Biochemist: The target is eukaryotic translation initiation factor 5A-3 from Magnoliopsida: MSDEEHHFESKADAGASKTYPQQAGTIRKNGYIVIKGRPCKVVEVSTSKTGKHGHAKCHFVAIDIFNGKKLEDIVPSSHNCDVPHVNRTDYQLIDISEDGFVSLLTESGNTKDDLRLPTDESLLKQVKDGFQEGKDLVVSVMSAMGEEQINAIKDIGTKN

The starting minibinder is: NRRRAEHLSRLLGRFFERARRAGSPRMLRLYMALANNIDEQMRAAGFPPGPEFDFLARMKRRIARELAQ

Predicted starting complex, target first:
């Protein structure tokens, strides 16, 4: 009764599913796939058949796009896999706080303040050094299935 | 958020000068949007009328003039 009809949850209303179905046999290297509930980027696909009349199966080797762990799955070629909607958004980096959070400026003029500096040592160094040097920095934020992370940096000082 | 709005207001001048020097309408629109956002944050934090709001008003006018060219 308390979760009743007036509670118009939009998580499914606009067709805003976190994933969409795609037949396993059509998923290629550099595509995306969900494995064990994780959004992953496919790094290797192989197909095999068992016996003369065996069903084709796809063996995916993929990397979790956020934590970097390798995951594998074997799926019949004709079955649907879940594929995450993966978004990349560029933001102007405008501040780095002492506690390791960044402030990003959206195209609409809002600030996004909920992301931490990247954990990758090389990327972390590039972001911190570039900001301290006064460069005009754009960071790329990858998002999928309710998670977000800075995954790249661009020096946009020459964009004009 | 009050400390945040003050910090962003001080940073606005630096970013505006870069965008104005570079002649980028896209960056000028971005910094206009930032100025509006800082204005909203300062109002929500209860800032009184004063030099911070006056500064933002001046920056918005300068950005608008540059965009009109």
């Amino acid at each position: 009764m308390s979760d009743e009809e007036h509670h118009f949850e939009s998580k499914a209303d606009a067709g805003a599913s976190k994933t969409y179905p795609q037949q396993a046999g059509t998923i290629r290297k550099n595509g995306y796939i969900v494995i064990k509930g994780r959004p992953c980027k496919v790094v290797e696909v192989s197909t095999s058949k068992t016996g003369k009349h065996g069903h084709a199966k796809c063996h995916f080797v993929a990397i979790d796009i956020f934590n970097g762990k390798k995951l594998e799955d074997i799926v019949p070629s004709s079955h649907n896999c879940d594929v995450p909607h993966v978004n990349r958004t560029d933001y102007q980096l405008i501040d780095i706080s002492e506690d390791g959070f960044v402030s990003l400026l959206t195209e609409s003029g809002n600030t996004k303040d909920d992301l931490r500096l990247p954990t990758d040592e090389s990327l972390l160094k590039q972001v911190k050094d570039g900001f301290q040097e006064g460069k005009d920095l754009v960071v790329s934020v990858m998002s999928a299935m309710g998670e977000e992370q800075i995954n790249a940096i661009k020096d946009i000082g020459t964009k004009n | 958020n009050r400390r945040r709005a003050e910090h962003l207001s001080r940073l606005l001048g630096r970013f505006f000068e870069r965008a104005r020097r570079a002649g980028s309408p896209r960056m000028l629109r971005l910094y206009m949007a930032l100025a509006n956002n800082i204005d909203e944050q300062m109002r929500a934090a209860g800032f009184p009328p004063g030099p911070e709001f006056d500064f933002l008003a001046r920056m918005k006018r300068r950005i608008a003039r540059e965009l009109a060219q």

Structural biologist: Every structure and effect on binding here is computed, not measured.

Biochemist: The starting binder has no reliable pose to read contacts from. Is changing its alanine 5 to phenylalanine and aspartate 54 to glutamate predicted to strengthen binding?

Structural biologist: Yes, it appears to bind more strongly, and becomes the running best. Neither new residue touches the target steadily, so contacts don't explain the gain.

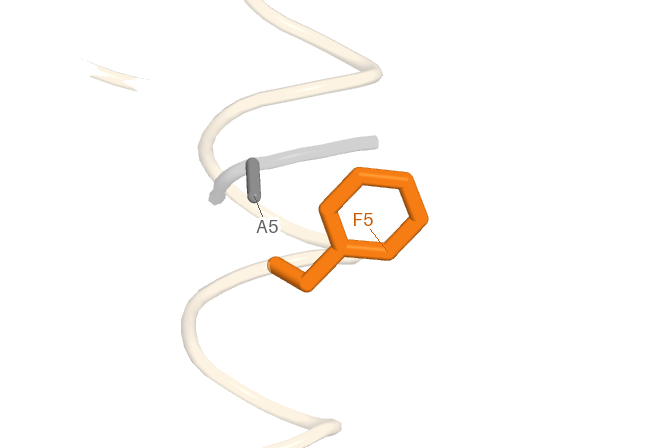
Alanine 5 to phenylalanine, with old side chains gray, new ones orange and target residues blue, though none is near enough to draw here. Each close-up shows one of several predicted models, with close polar atoms joined by dashes; the text follows the consensus of the predictions, so the two can differ.

Biochemist: The binder's Arg26 hydrogen-bonds to target Gln92, while Arg29 has no stable contact. My colleague expects poorer binding from arginine 26 to tyrosine with arginine 29 to leucine. Is that so?

Structural biologist: Yes, predicted binding is weaker, with no dependable pose. Losing the Gln92 bond may contribute.

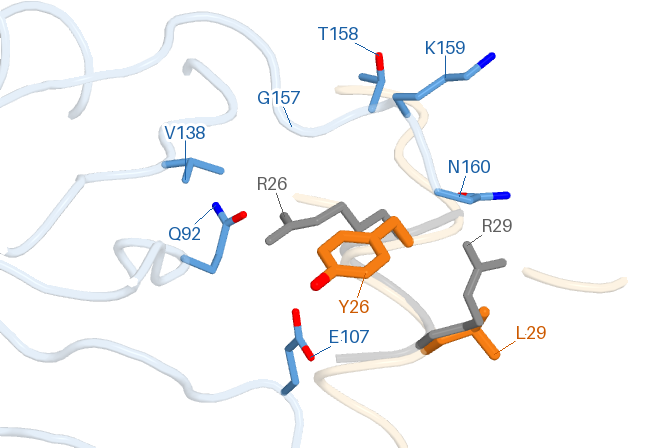
Arginine 26 to tyrosine and arginine 29 to leucine, overlaid on the earlier pose near target Gln92 and Glu107.

Biochemist: Leu11 packs against the target's Asp95 and Ser103, and Arg14 salt-bridges to Asp95. Does leucine 11 to asparagine with arginine 14 to lysine weaken the interaction?

Structural biologist: No, the modelled interaction is essentially unaffected. The binder shifts and Lys14 loses steady contact, but Asn11 hydrogen-bonds to Asp95 and the target's Ile94 backbone, perhaps compensating. Neither substitution is kept.

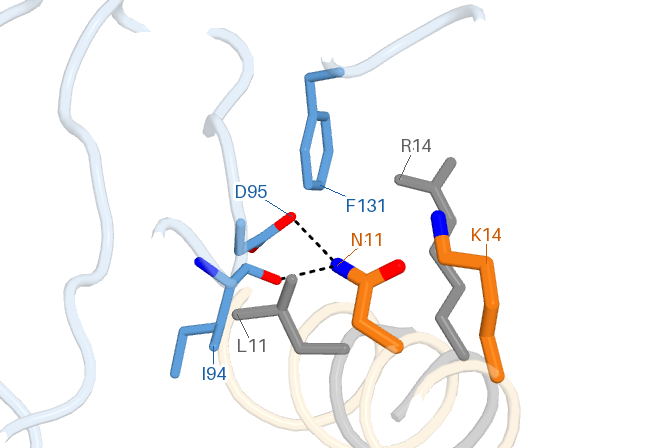
Leucine 11 to asparagine and arginine 14 to lysine near target Ile94 and Asp95, with the old binder overlaid on the new pose.

Biochemist: Arg18 lies against target Phe131 and Gly134, hydrogen-bonding to the Phe131 backbone. Leu34 rests on target Leu105. Is arginine 18 to tryptophan with leucine 34 to tyrosine predicted to bind more strongly?

Structural biologist: No, it appears to bind far more weakly, without a reliable pose. Either ring might fit badly, and tryptophan cannot reproduce arginine's flexible reach.

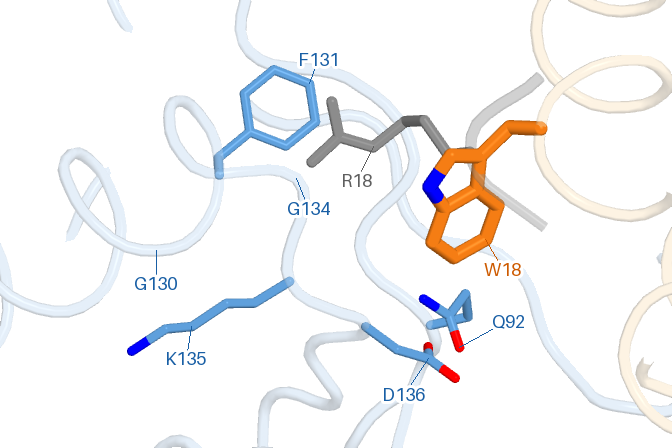
Arginine 18 to tryptophan near target Phe131 and Gly134.

Biochemist: At those same contacts, is my colleague right that arginine 18 to lysine with leucine 34 to valine binds more poorly than the running best?

Structural biologist: Yes, much more poorly in the prediction, again without a settled pose. Keeping charge and hydrophobicity is not enough, so shape probably matters at one or both sites.

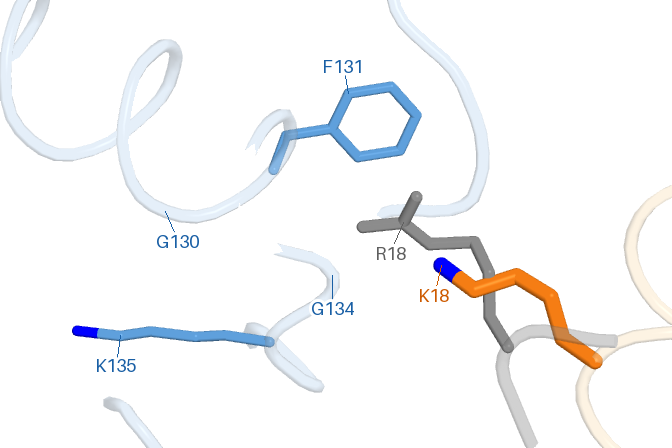
Arginine 18 to lysine near target Phe131 and Gly134.

Biochemist: Arg14 pairs with target Asp95, and Met27 leans on target Asp136. Does arginine 14 to asparagine with methionine 27 to isoleucine weaken the interaction?

Structural biologist: No, predicted binding holds about level. In a shifted pose, Ile27 still meets Asp136, and Asn14 hydrogen-bonds to Asp95 and the target's Ile94 backbone. The binder's Arg10 takes over the salt bridge, possibly compensating. The running best stands.

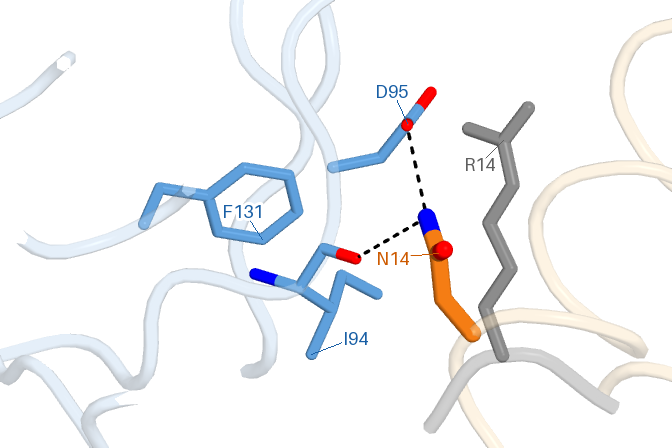
Arginine 14 to asparagine near target Ile94 and Asp95.

Biochemist: Leu11 sits against target Asp95 and Ser103, and Ala33 grazes the target's Glu107 to Gly109 stretch. Is leucine 11 to glutamate with alanine 33 to glycine predicted to bind more strongly?

Structural biologist: No, it appears far weaker, and the pose becomes uncertain. Glutamate may repel Asp95, and glycine may loosen the second helix.

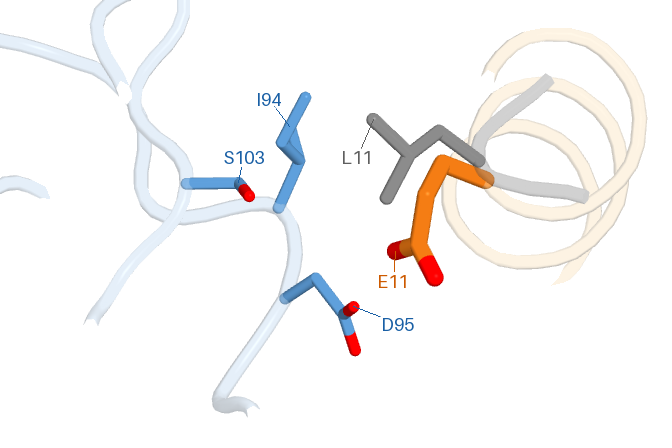
Leucine 11 to glutamate, overlaid on the earlier pose near target Ile94, Asp95 and Ser103.

Biochemist: Leu34 contacts target Leu105, while Arg62, in the third helix, has no lasting contact. My colleague expects leucine 34 to methionine with arginine 62 to leucine to bind more poorly. Does it?

Structural biologist: No, it is predicted to bind more strongly, and both substitutions carry forward. Met34 keeps the Leu105 contact, and Leu62 makes no steady one. The binder shifts, bringing Leu11 onto target Ile94 and Arg18 onto target Asp136, while Arg14 loses its salt bridge. Flexible methionine may fit where tyrosine and valine might not, though Leu62 could contribute.

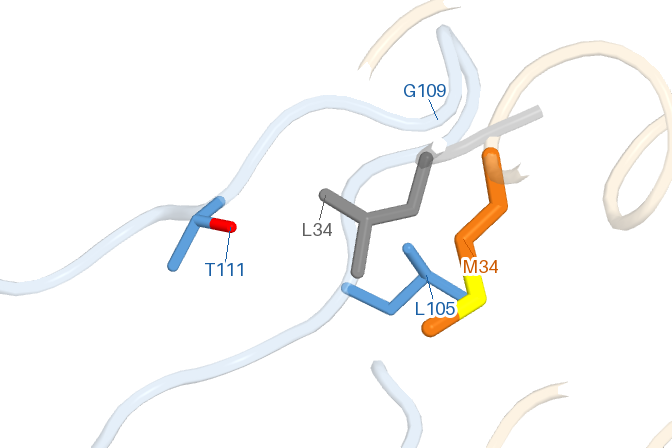
Leucine 34 to methionine near target Leu105, Gly109 and Thr111.

Biochemist: Arg18 now salt-bridges to target Asp136, and Arg21 holds no steady contact. Does arginine 18 to lysine with arginine 21 to glutamine weaken the interaction?

Structural biologist: Yes, the modelled interaction weakens. Lys18 keeps the salt bridge and Gln21 remains unengaged, so the contacts offer no clear explanation.

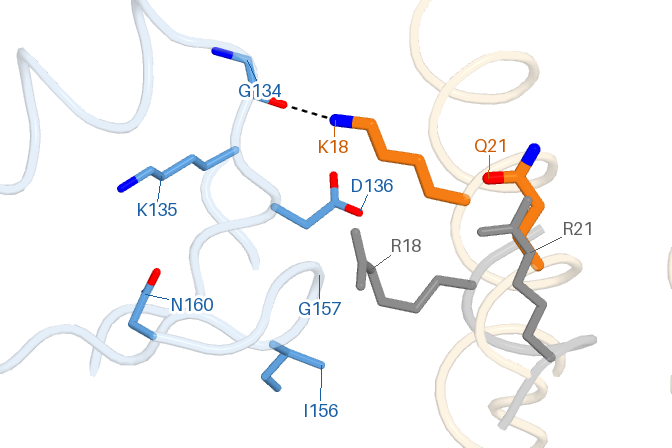
Arginine 18 to lysine and arginine 21 to glutamine near target Lys135 and Asp136.

Biochemist: His7 touches target Asp95 and hydrogen-bonds to the Ile94 backbone. Asn37 hydrogen-bonds to the target's Asn110 and the backbone of Ser108 and Gly109. Is histidine 7 to phenylalanine with asparagine 37 to aspartate predicted to bind more strongly?

Structural biologist: No, it appears much weaker, with no trustworthy pose. Both substitutions remove hydrogen-bond donors, which may leave the target's backbone carbonyls unpaired.

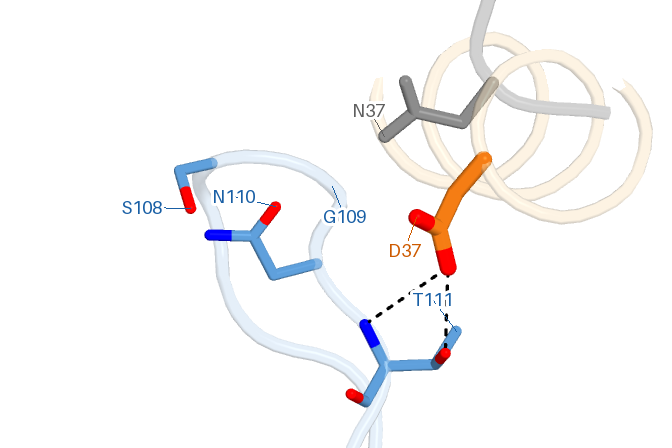
Asparagine 37 to aspartate near target Ser108, Gly109 and Asn110.

Biochemist: Pro25 has no stable contact, while Tyr31 packs against target Gln92 and Leu105 and hydrogen-bonds to Gln92. Is my colleague right that proline 25 to arginine with tyrosine 31 to alanine binds more poorly?

Structural biologist: No, predicted binding is far stronger, making this the running best. Neither new residue contacts the target steadily, but the pose shifts. Leu11 gains target Asp95 and Ser103, Arg14 regains its Asp95 salt bridge, and Arg18 leaves target Asp136. Removing the bulky tyrosine may let the helices settle better, though replacing proline could also matter.

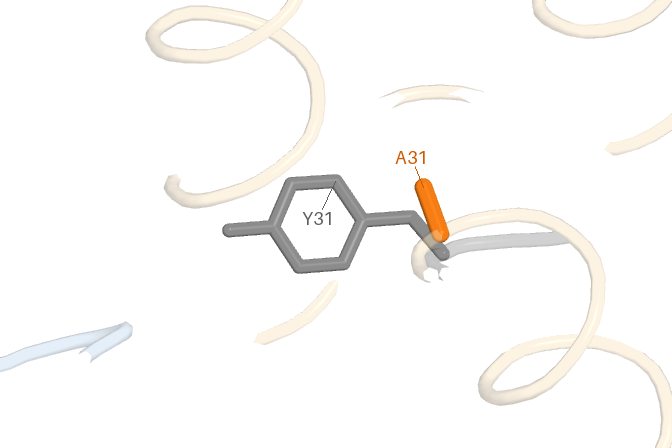
Tyrosine 31 to alanine, with the old binder overlaid on the new pose and no target residue near enough to draw.

Biochemist: Neither Phe5 nor Ala22 steadily touches the target. Does phenylalanine 5 to alanine with alanine 22 to arginine weaken the interaction?

Structural biologist: No, computed binding is comparable, and neither is kept. Ala5 stays unengaged, while Arg22 meets target Lys135 and salt-bridges to Asp155. That bridge may add little, or offset losing Phe5.

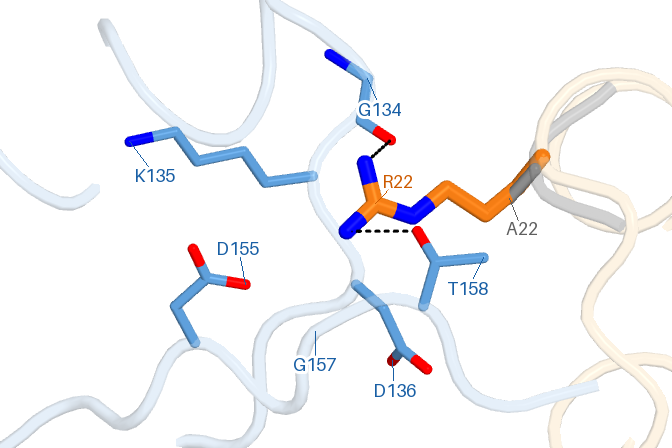
Alanine 22 to arginine near target Lys135 and Asp155.

Biochemist: Phe15 covers the target's Gln92, Ile94 and Leu105, and Leu30 lies against its Gln92 and Glu107. Is phenylalanine 15 to arginine with leucine 30 to glutamate predicted to bind more strongly?

Structural biologist: No, it appears far weaker and cannot be placed reliably. Arginine probably suits that hydrophobic patch poorly, and glutamate may repel Glu107.

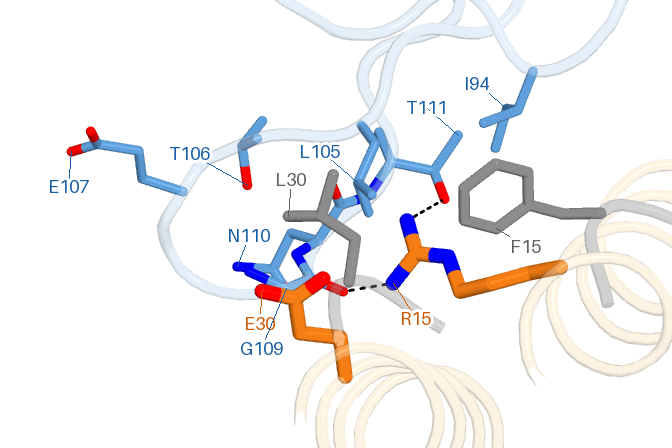
Phenylalanine 15 to arginine and leucine 30 to glutamate near target Ile94, Leu105 and Glu107.

Biochemist: Leu11 nestles against target Ile94, Asp95 and Ser103, and Arg18 again hydrogen-bonds to the target's Phe131 backbone. My colleague expects poorer binding from leucine 11 to tyrosine with arginine 18 to lysine. Is that so?

Structural biologist: Yes, predicted binding falls sharply, with no clear pose. Tyrosine may be too large, and lysine may not reproduce arginine's hold on Phe131.

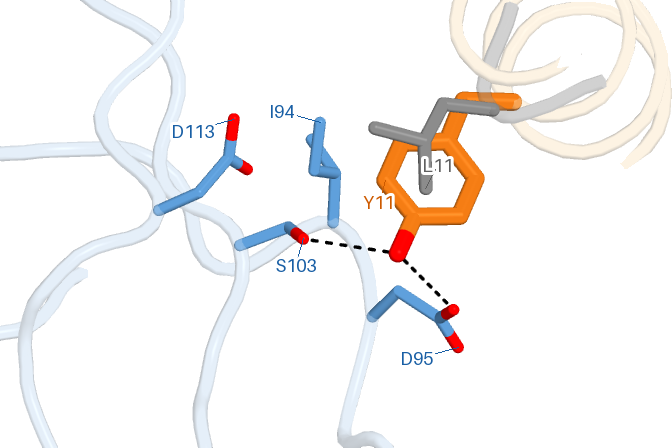
Leucine 11 to tyrosine near target Ile94, Asp95 and Ser103.

Biochemist: Arg25 has no lasting contact, and Leu30 touches target Gln92 and Glu107. Does arginine 25 to isoleucine with leucine 30 to asparagine weaken the interaction?

Structural biologist: No, the modelled interaction is about the same, so the running best stays. Ile25 remains unengaged, and Phe15 slips off target Leu105. Asn30 hydrogen-bonds to Gln92, suggesting that a neutral polar residue can serve here.

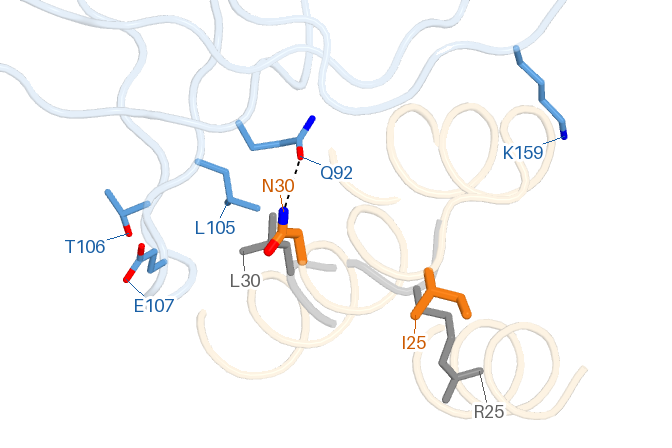
Leucine 30 to asparagine and arginine 25 to isoleucine near target Gln92 and Glu107.

Biochemist: Leu11 and Phe15 share target Ile94, with Phe15 also reaching Gln92 and Leu105. Is leucine 11 to phenylalanine with phenylalanine 15 to tyrosine predicted to bind more strongly?

Structural biologist: No, it appears much weaker. Phe11 keeps target Asp95 and Ser103 but loses Ile94, while Tyr15 retains only Ile94. The larger side chains may crowd each other.

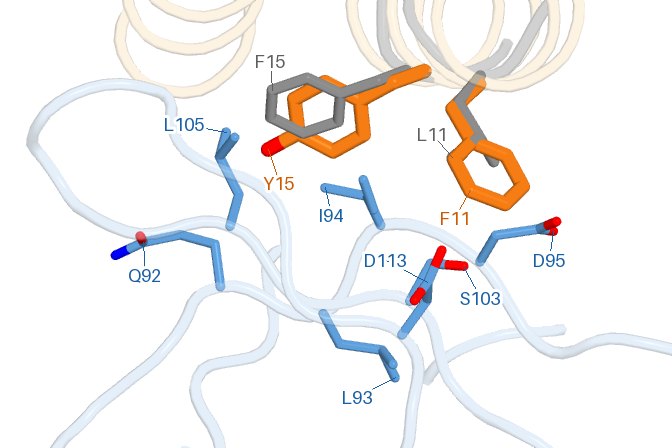
Leucine 11 to phenylalanine and phenylalanine 15 to tyrosine near target Gln92, Ile94 and Leu105.

Biochemist: Which candidate is best overall?

Structural biologist: The one carrying Phe5, Arg25, Ala31, Met34, Glu54 and Leu62, predicted to bind far better than the start: NRRRFEHLSRLLGRFFERARRAGSRRMLRLAMAMANNIDEQMRAAGFPPGPEFEFLARMKRLIARELAQ

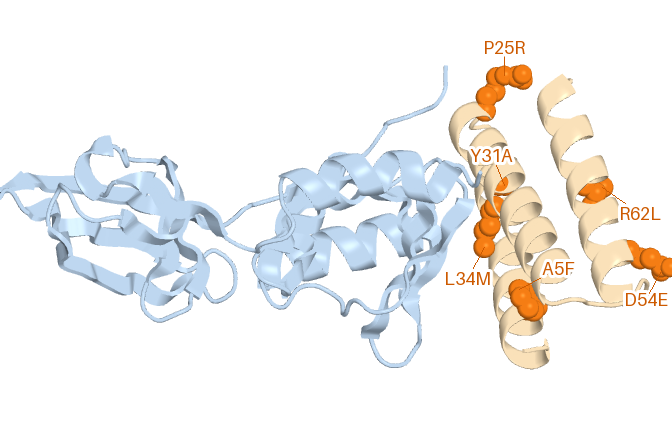
The final complex, with the target pale blue, the binder pale orange and substituted side chains as orange spheres.

Biochemist: What does this target want from a binder?

Structural biologist: The predictions favor hydrophobic cover for the target's Ile94 and Leu105, supplied by the binder's Leu11, Phe15 and Met34, with a small residue at 31. Around that core, Arg14 pairs with target Asp95, Arg18 bonds to the Phe131 backbone, Arg26 engages Gln92 and Asp136, and Asn37 bonds to Asn110. Binder positions 14, 27 and 30 tolerate some change.

The predictions disfavor aromatics at 11, glutamate at 11 or 30 near the target's acids, replacing Phe15 or Arg18, tyrosine or valine at 34, and aspartate at 37. All substitutions came in pairs, so each individual preference remains an inference.